Changing a minibinder against a pistil-specific extensin-like protein

A tyrosine, lying on a strand just past a loop that carries a lysine and a histidine, is the landmark of this site on the pistil-specific extensin-like protein of flowering plants (Mesangiospermae). The binder is a 90-residue miniprotein.

Target sequence, possibly one domain of the protein: PPTPTLPPRSFVAVQGVVYCKSCKYVGIPTLLGASPLSGAVVELKCKSSKIKEVLLTTTDKHGYFFVMAPKTVTSYGAHKCRISLVSSRLKKCKKATNLNFGAVGSPLFNPVPLTIGKLPYLIYSVGPFAFEAEKKCYPY

Starting binder: DQIQVSIIRRDQLKDSLKRDGNRLRLTIPYKDRNGQQKSLPVEVKVDDDLDPDTITGDPVPYEGDDGIFQVHFAASPKGLPLIVVQYELR

A model of the two together, with the target as the first chain:
């Protein structure tokens, strides 16, 4: 009988966007008035039975991050991976929120294949995520 | 009010993309309060010869049938081009 074929393994990369929420909306899960947040530190954590694979990346000037998982992590192991917020460089916007599970750790979603450097990747898109101020600000 | 925030790849919207002089038009899909599929028309002012995949900017509000939407053409230099959409259903 014919042998079933398994899908080929792909490497894993994750992309997303991080915002700084307007201080007017501290505690409310809205991005109204939010701005993209440069210099936010984001962690990709992938667990195995013995070893945690942890990578840090930072958002660029557009609030965008892109992180490649270690090559020991393939598409079959992507369900063991989480993306979470670690820290923000911006003094006025240092409290991680749980928008789209950014504080507790987001699963990976929406994989699409993309060849990077002749290697097969699945690119997962997550978030958006946000930091906010410690205290709500008030209009004048 | 119920707030929803989603991330969309721009390639999912390519069939709606039309250039009209200094303006690019596209539609963004969303689901209304009843789960019905709807679309938000969006228009962006652009420079001549701009590649639609390179559009970036600040988040911009758009008024739609079901409320106010905030749309951000997020730069995605290493991966797939993204749009972040927030809306508050009324």
């Amino acid at each position: 009988p014919p042998t079933p074929t398994l899908p080929p393994r792909s490497f894993v990369a994750v992309q997303g966007v991080v915002y700084c929420k307007s201080c007017k909306y501290v505690g409310i899960p809205t991005l109204l008035g939010a701005s993209p947040l440069s210099g936010a530190v984001v962690e990709l954590k992938c667990k195995s039975s013995k070893i945690k694979e942890v990578l840090l990346t930072t958002t660029d000037k557009h609030g965008y991050f892109f992180v490649m998982a270690p090559k020991t992590v393939t598409s079959y192991g992507a369900h063991k991976c989480r993306i979470s917020l670690v820290s923000s460089r911006l003094k006025k916007c240092k409290k991680a929120t749980n928008l789209n599970f950014g504080a507790v750790g987001s699963p990976l979603f929406n994989p699409v294949p993309l060849t990077i450097g002749k290697l097969p990747y699945l690119i997962y898109s997550v978030g958006p995520f946000a930091f906010e101020a410690e205290k709500k600000c008030y209009p004048y | 009010d119920q707030i929803q925030v989603s991330i969309i790849r721009r390639d999912q919207l390519k069939d709606s993309l039309k250039r009209d002089g200094n303006r690019l038009r596209l539609t963004i899909p969303y689901k209304d309060r009843n789960g019905q599929q709807k679309s938000l028309p969006v228009e962006v002012k652009v420079d001549d010869d701009l590649d639609p995949d390179t559009i970036t900017g600040d988040p911009v509000p758009y008024e739609g049938d079901d409320g106010i939407f905030q749309v951000h053409f997020a730069a995605s230099p290493k991966g797939l081009p993204l749009i972040v959409v927030q809306y508050e259903l009324r």

That tyrosine is the target's Tyr64, and the binder meets it and the surrounding surface with several strands and a loop. Every structure and effect here comes from a prediction, and nothing has been measured. Each trial modifies the current lead, meaning the best design so far.

Trial 1. With G79H and L80E, predicted affinity for the target drops sharply. In the starting binder, these loop residues make backbone hydrogen bonds, Gly79 to the target's Tyr64 and Leu80 to its Gln15, and Leu80 also rests on target Val112. The variant cannot be placed reliably. Crowding by the histidine or a charge beside the valine could be responsible.

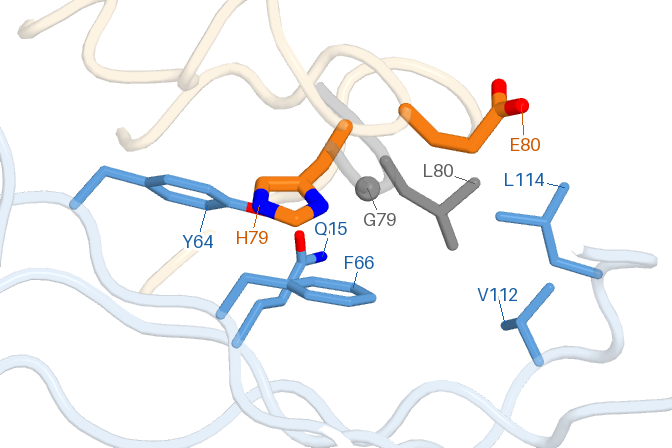
G79H and L80E laid onto the earlier pose near target Gln15, Tyr64 and Val112, with old side chains gray, new ones orange and target residues blue. These views use one predicted model apiece and draw its polar contacts as dashes; the description keeps to bonds found in a majority of the models.

Trial 2. The T56Y variant is predicted to associate less readily than the current lead. Binder Thr56, on a strand, has no consistent contact, whereas the tyrosine lies against target His62. The contacts don't explain the loss, but they show that touching more of the target need not help.

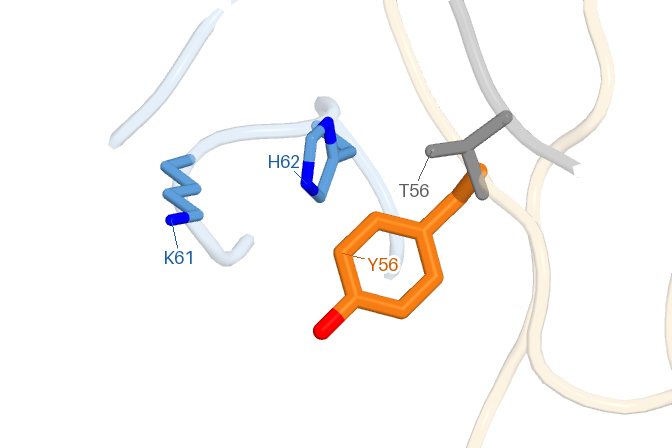
T56Y beside target Lys61 and His62.

Trial 3. For A75T, G79Q and L82F together, the predicted binding verdict is strongly unfavorable. In the lead, strand residues Ala75 and Leu82 sit against the target's His62 and Gln15 respectively, while Gly79 bonds to its Tyr64. The variant has no dependable binding position. All three replacements add bulk, so crowding is plausible, though none can be singled out.

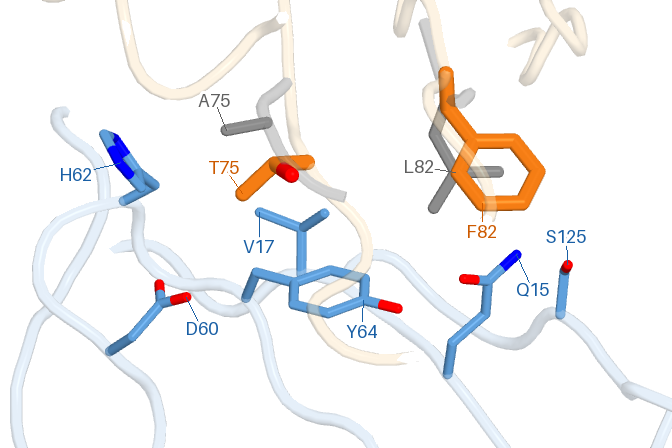
L82F and A75T laid onto the earlier pose near target Gln15, His62 and Tyr64.

Trial 4. Relative to the current lead, V84K greatly weakens the modelled association. Binder Val84 points from its strand into a largely nonpolar patch formed by target Val17, Tyr19 and Pro128. With lysine, no trustworthy complex emerges, probably because a long, charged side chain would give up water there without finding a partner.

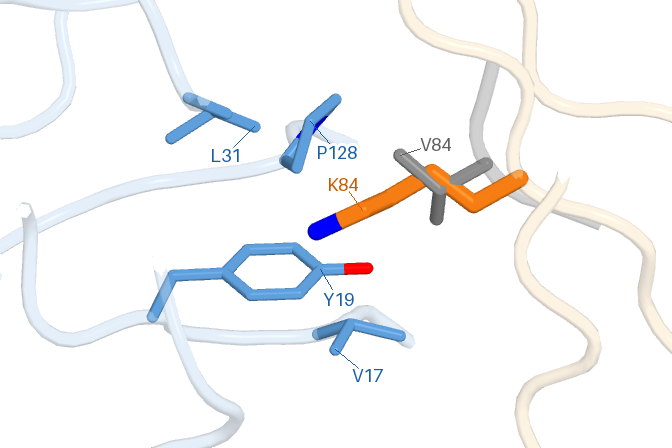
V84K laid onto the earlier pose among target Val17, Tyr19 and Pro128.

Trial 5. For I7P, K18D and A74I, predicted binding is higher, and this variant becomes the lead. On the binder's first strand, Ile7 lies against target Gly127, whereas Pro7 meets Asn110, Val112 and Ser125. On another strand, Ala74 only grazes target Val17, while Ile74 settles against both Val17 and Tyr64, plausibly filling a hydrophobic gap. Loop position 18 makes no lasting contact either way. Binder Ile3 also picks up target Leu31, Leu99 and Pro128, as some other contacts lapse. This trial cannot divide the credit among the changes.

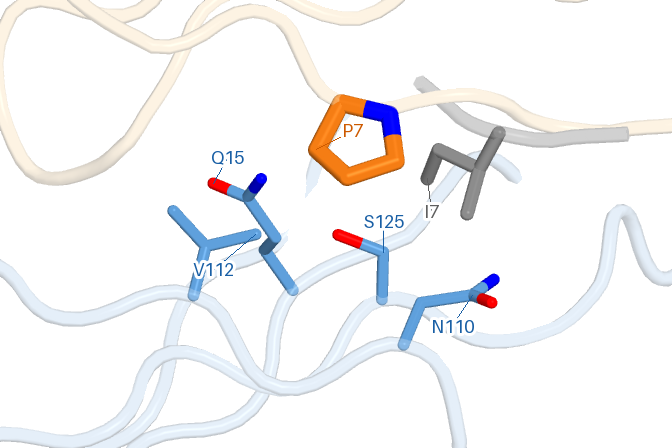
I7P, with the old binder laid onto the new pose, near target Asn110, Val112 and Ser125.

Trial 6. The L80A and V84L variant has decreased predicted affinity. In the lead, Leu80 now covers target Val112, Leu114 and Ile123. Alanine keeps the backbone bond to target Gln15 but, of that hydrophobic group, reaches only Val112. Binder Leu84 retains the target's Tyr19 and Pro128 but loses Val17, despite being larger than valine. Either loss of nonpolar contact could account for the result.

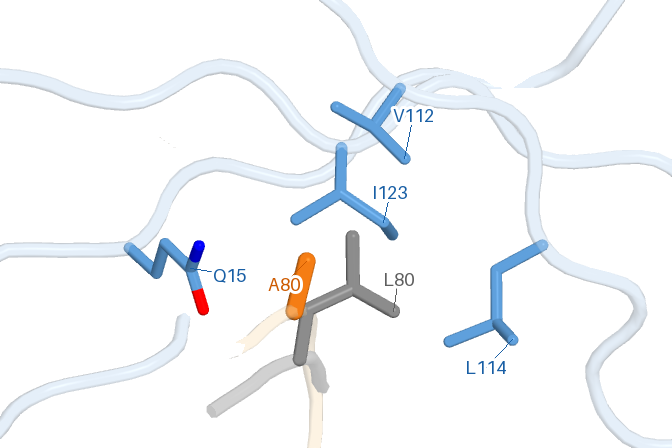
L80A near target Gln15, Val112, Leu114 and Ile123.

Trial 7. With G79S and V84A, the binder is expected to associate far less readily than the current lead. Its Gly79 now just skims target Gln15, Tyr64, Phe66 and Leu114, and its Val84 still occupies the patch at target Val17. The variant's placement is too uncertain to read contacts from. Serine may disturb the loop while alanine leaves the patch underfilled.

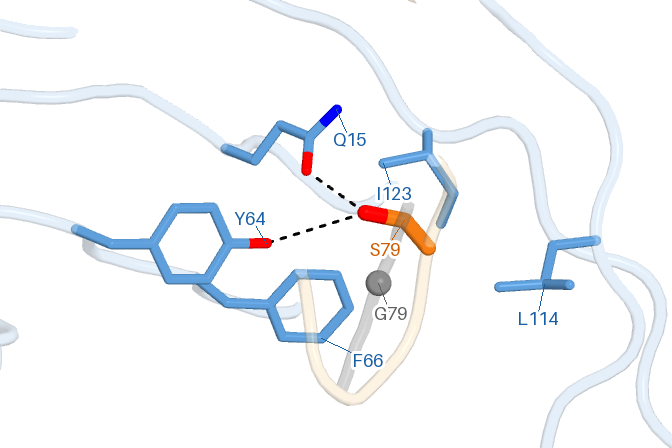
G79S among target Gln15, Tyr64, Phe66 and Leu114.

Trial 8. The computed verdict on P59K, I74H and L82Y is heavily unfavorable. Binder loop position 59 stays clear of the target. His74 keeps target Tyr64 but trades Val17 for His62. Binder Tyr82 keeps target Gln15 and Gly16, leaves Tyr64, reaches Val17 and hydrogen bonds to the backbone of Val126. The binder's Val5 and Pro7 lose contacts too, suggesting that the larger, more polar rings disturb the fit by more than a new bond can repay.

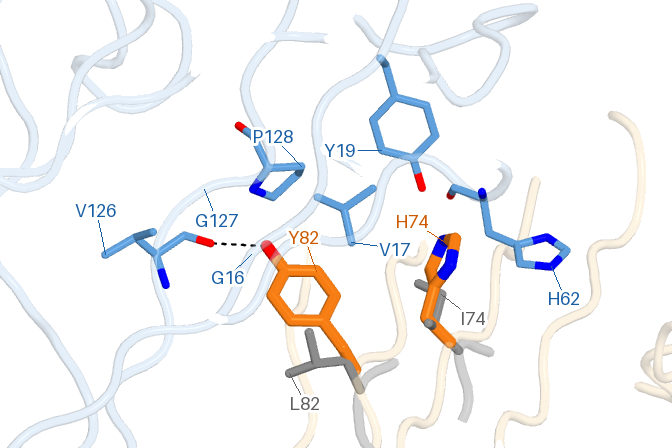
L82Y and I74H near target Val17, His62 and Val126.

Trial 9. Together, P7L, T56Q and Q86K weaken the predicted association relative to the current lead. Leu7 loses the proline's contact with target Asn110 and only brushes Val112 and Ser125. Binder Thr56 by now touches target His62, and glutamine adds a hydrogen bond to it. On the binder's last strand, Gln86 bonds to target Thr30 and the Leu31 backbone; lysine keeps the latter but swaps Thr30 for the Ala34 backbone. The looser fit at 7 or the lost Thr30 bond may outweigh the additions.

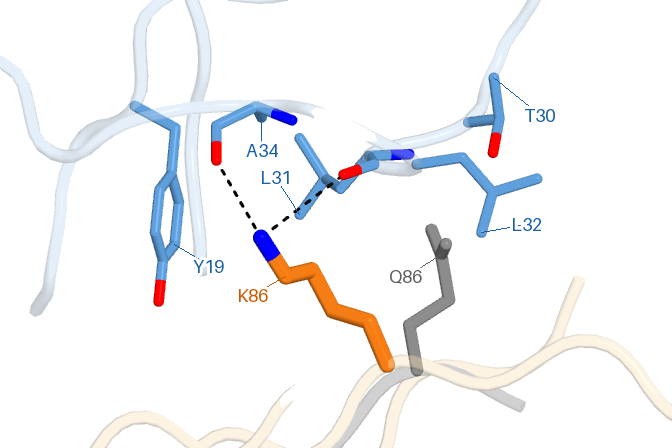
Q86K near target Thr30, Leu31 and Ala34.

Trial 10. For Q4R, computed binding is higher, so it is carried forward. Gln4, on the binder's first strand, only skims target Pro128, and arginine skims both Gly127 and Pro128. Binder Ile3 meanwhile loses target Leu99. These contacts offer no clear reason for the gain.

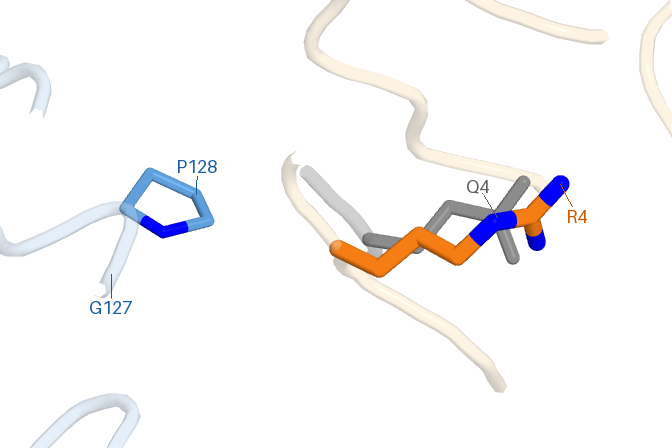
Q4R beside target Gly127 and Pro128.

Trial 11. With G79S alone, predicted affinity decreases. Where the binder's glycine makes only glancing contacts, serine hydrogen bonds to target Gln15 and presses against Phe66. Glycine allows backbone angles that other residues find costly, so the loop may need that freedom more than an extra bond. The drop is milder than in trial 7, hinting that V84A contributed there, although the lead has since changed.

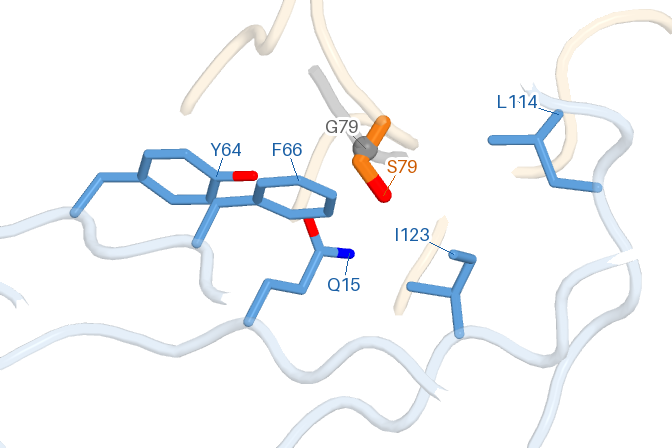
G79S near target Gln15, Phe66 and Leu114.

Trial 12. The P52D and T54H variant is predicted to associate more readily, and takes over as the lead. Neither Pro52, in a binder loop, nor Thr54, on the next strand, holds a steady contact. Asp52 hydrogen bonds to target His62, though it sits near the like-charged Asp60. Binder His54 bonds to that Asp60 and leans on His62. The binder's Asp49 also gains a salt bridge to target Lys61 and a hydrogen bond to His62, while its Ser76 loses a bond to Tyr64. The pair seems to build a polar network around this target loop.

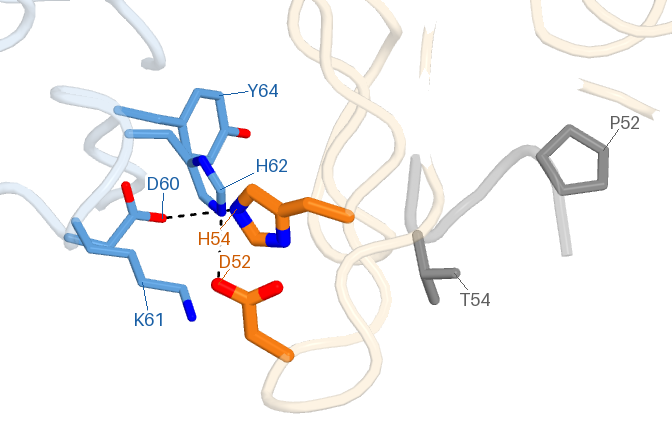
T54H and P52D beside target Asp60, Lys61 and His62.

Trial 13. Looking at I74A, the predicted verdict is strongly unfavorable. Binder Ile74 sits against target Val17 and Tyr64, while alanine hardly reaches Val17. Binder Asp49 also lets go of target Lys61 and His62. This reversal isolates one change from trial 5, and suggests that the isoleucine both fills a hydrophobic space and steadies the polar network.

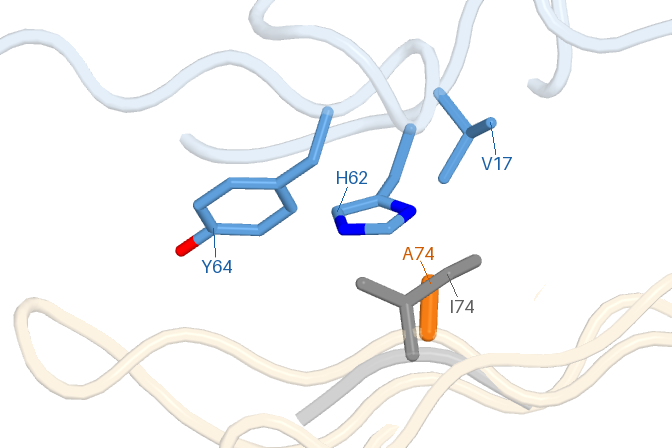
I74A near target Val17, His62 and Tyr64.

Trial 14. Compared with the current lead, R4S, H72V and G79F greatly weaken the computed association. Binder Ser4 makes the same faint contacts as arginine. Strand residue His72 hydrogen bonds to target Tyr19 and lies against Tyr19 and Pro36, whereas valine merely grazes Tyr19. Binder Phe79 gains target Phe66, Leu114 and Ile116, but the salt bridge from binder Asp51 to target Lys61 disappears. Losing the histidine, the glycine or the arginine could each contribute.

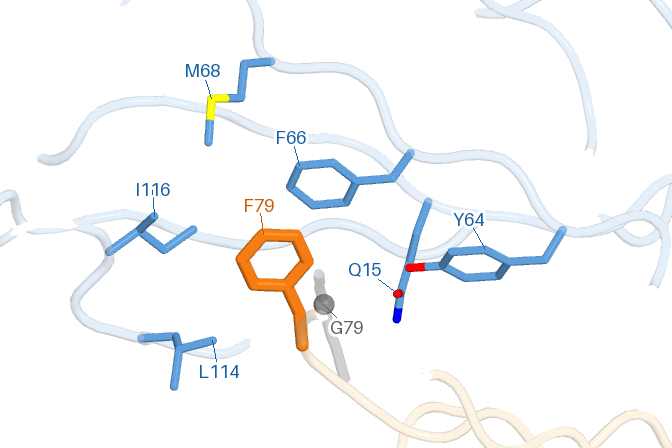
G79F among target Phe66, Leu114 and Ile116.

Trial 15. For K38R, predicted binding is about steady, and the lead stays as it is. This binder strand position has no regular contact with either side chain, and the charge is conserved, so little effect is unsurprising.

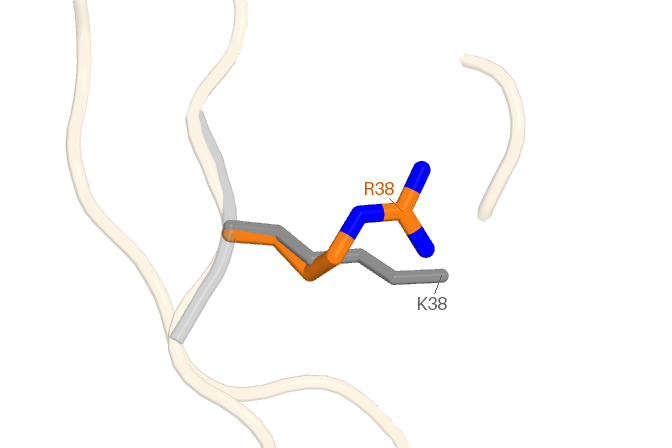
K38R, with no target residue close enough to be drawn.

Trial 16. With Q70E, I74M and Q86E, modelled affinity falls steeply. Strand residue Gln70 hydrogen bonds to the backbone of target Leu31, while glutamate only rests against Leu32. Binder Met74 keeps target Val17 but trades Tyr64 for Tyr19. Binder Glu86 keeps its bonds to target Thr30 and the Leu31 backbone, yet stops nestling against Leu31. Binder Asp49 again loses target Lys61 and His62. Added negative charge beside a leucine-rich loop may hurt, as may methionine's different shape.

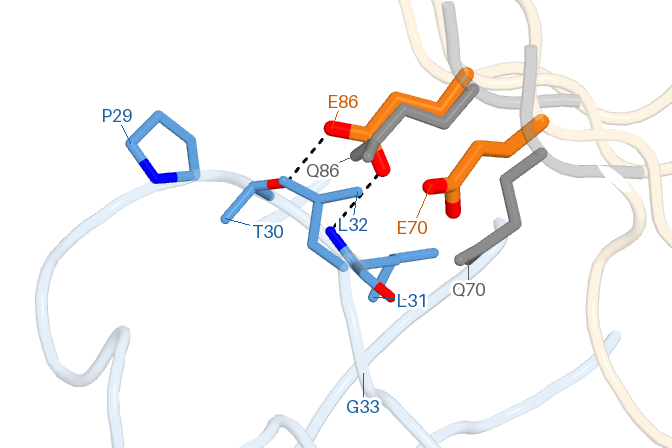
Q86E and Q70E near target Thr30, Leu31 and Leu32.

Trial 17. The Q86R variant is expected to associate much less readily than the current lead. Arginine lies against target Leu31 and Leu32 but gives up the glutamine's hydrogen bonds to Thr30 and the Leu31 backbone. Farther off, binder Asp51 loses target Lys61, and binder Asp52 its bond to His62. A neutral amide of glutamine's length appears to suit this spot, consistent with the lysine and glutamate variants.

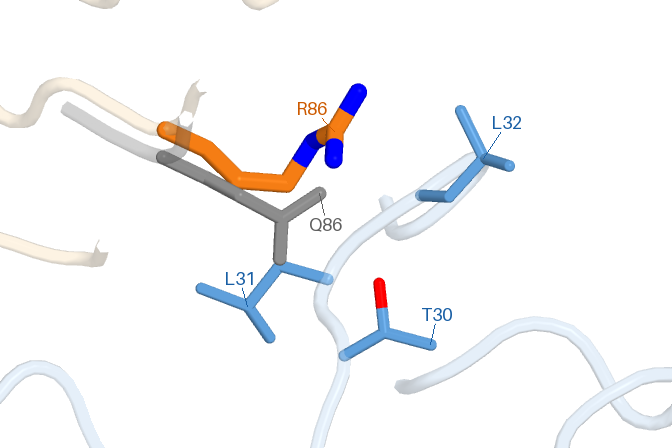
Q86R near target Thr30, Leu31 and Leu32.

The best design is the one from trial 12, carrying Q4R, I7P, K18D, P52D, T54H and A74I. It is predicted to bind far better than the starting binder, with a confidently modelled interface.

Final binder: DQIRVSPIRRDQLKDSLDRDGNRLRLTIPYKDRNGQQKSLPVEVKVDDDLDDDHITGDPVPYEGDDGIFQVHFIASPKGLPLIVVQYELR

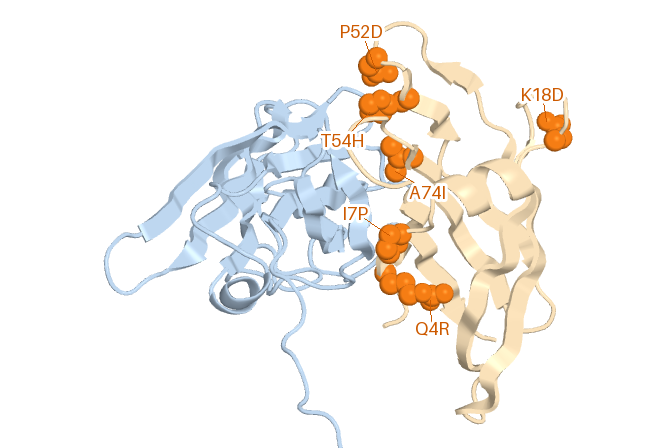
The whole final complex, with the target pale blue, the binder pale orange and side chains that differ from the start as orange spheres.

For this target, the predictions favor a hydrophobic center of well-fitted aliphatic side chains. The clearest cases are binder Ile74 against target Val17 and Tyr64, and binder Val84 against target Val17, Tyr19 and Pro128. The binder's Leu80, Leu82 and Pro7 extend that surface, though they are tested only in combinations. Position 79 does best as glycine.

Around that center, the predictions favor matched polar groups. Binder Gln86 and Gln70 bond to the target's Thr30 and Leu31 stretch, binder His72 to its Tyr19, and binder Asp49, Asp51, Asp52 and His54 to its loop from Asp60 to His62. Arginine at binder position 4 is also preferred, for unclear reasons.

On the same computed evidence, avoid charge at binder positions 84 and 86, shrinking 74, adding a side chain at 79 and putting tyrosine at 56. An extra contact alone is a poor reason to keep a change, since several variants gain one and are still predicted to bind worse.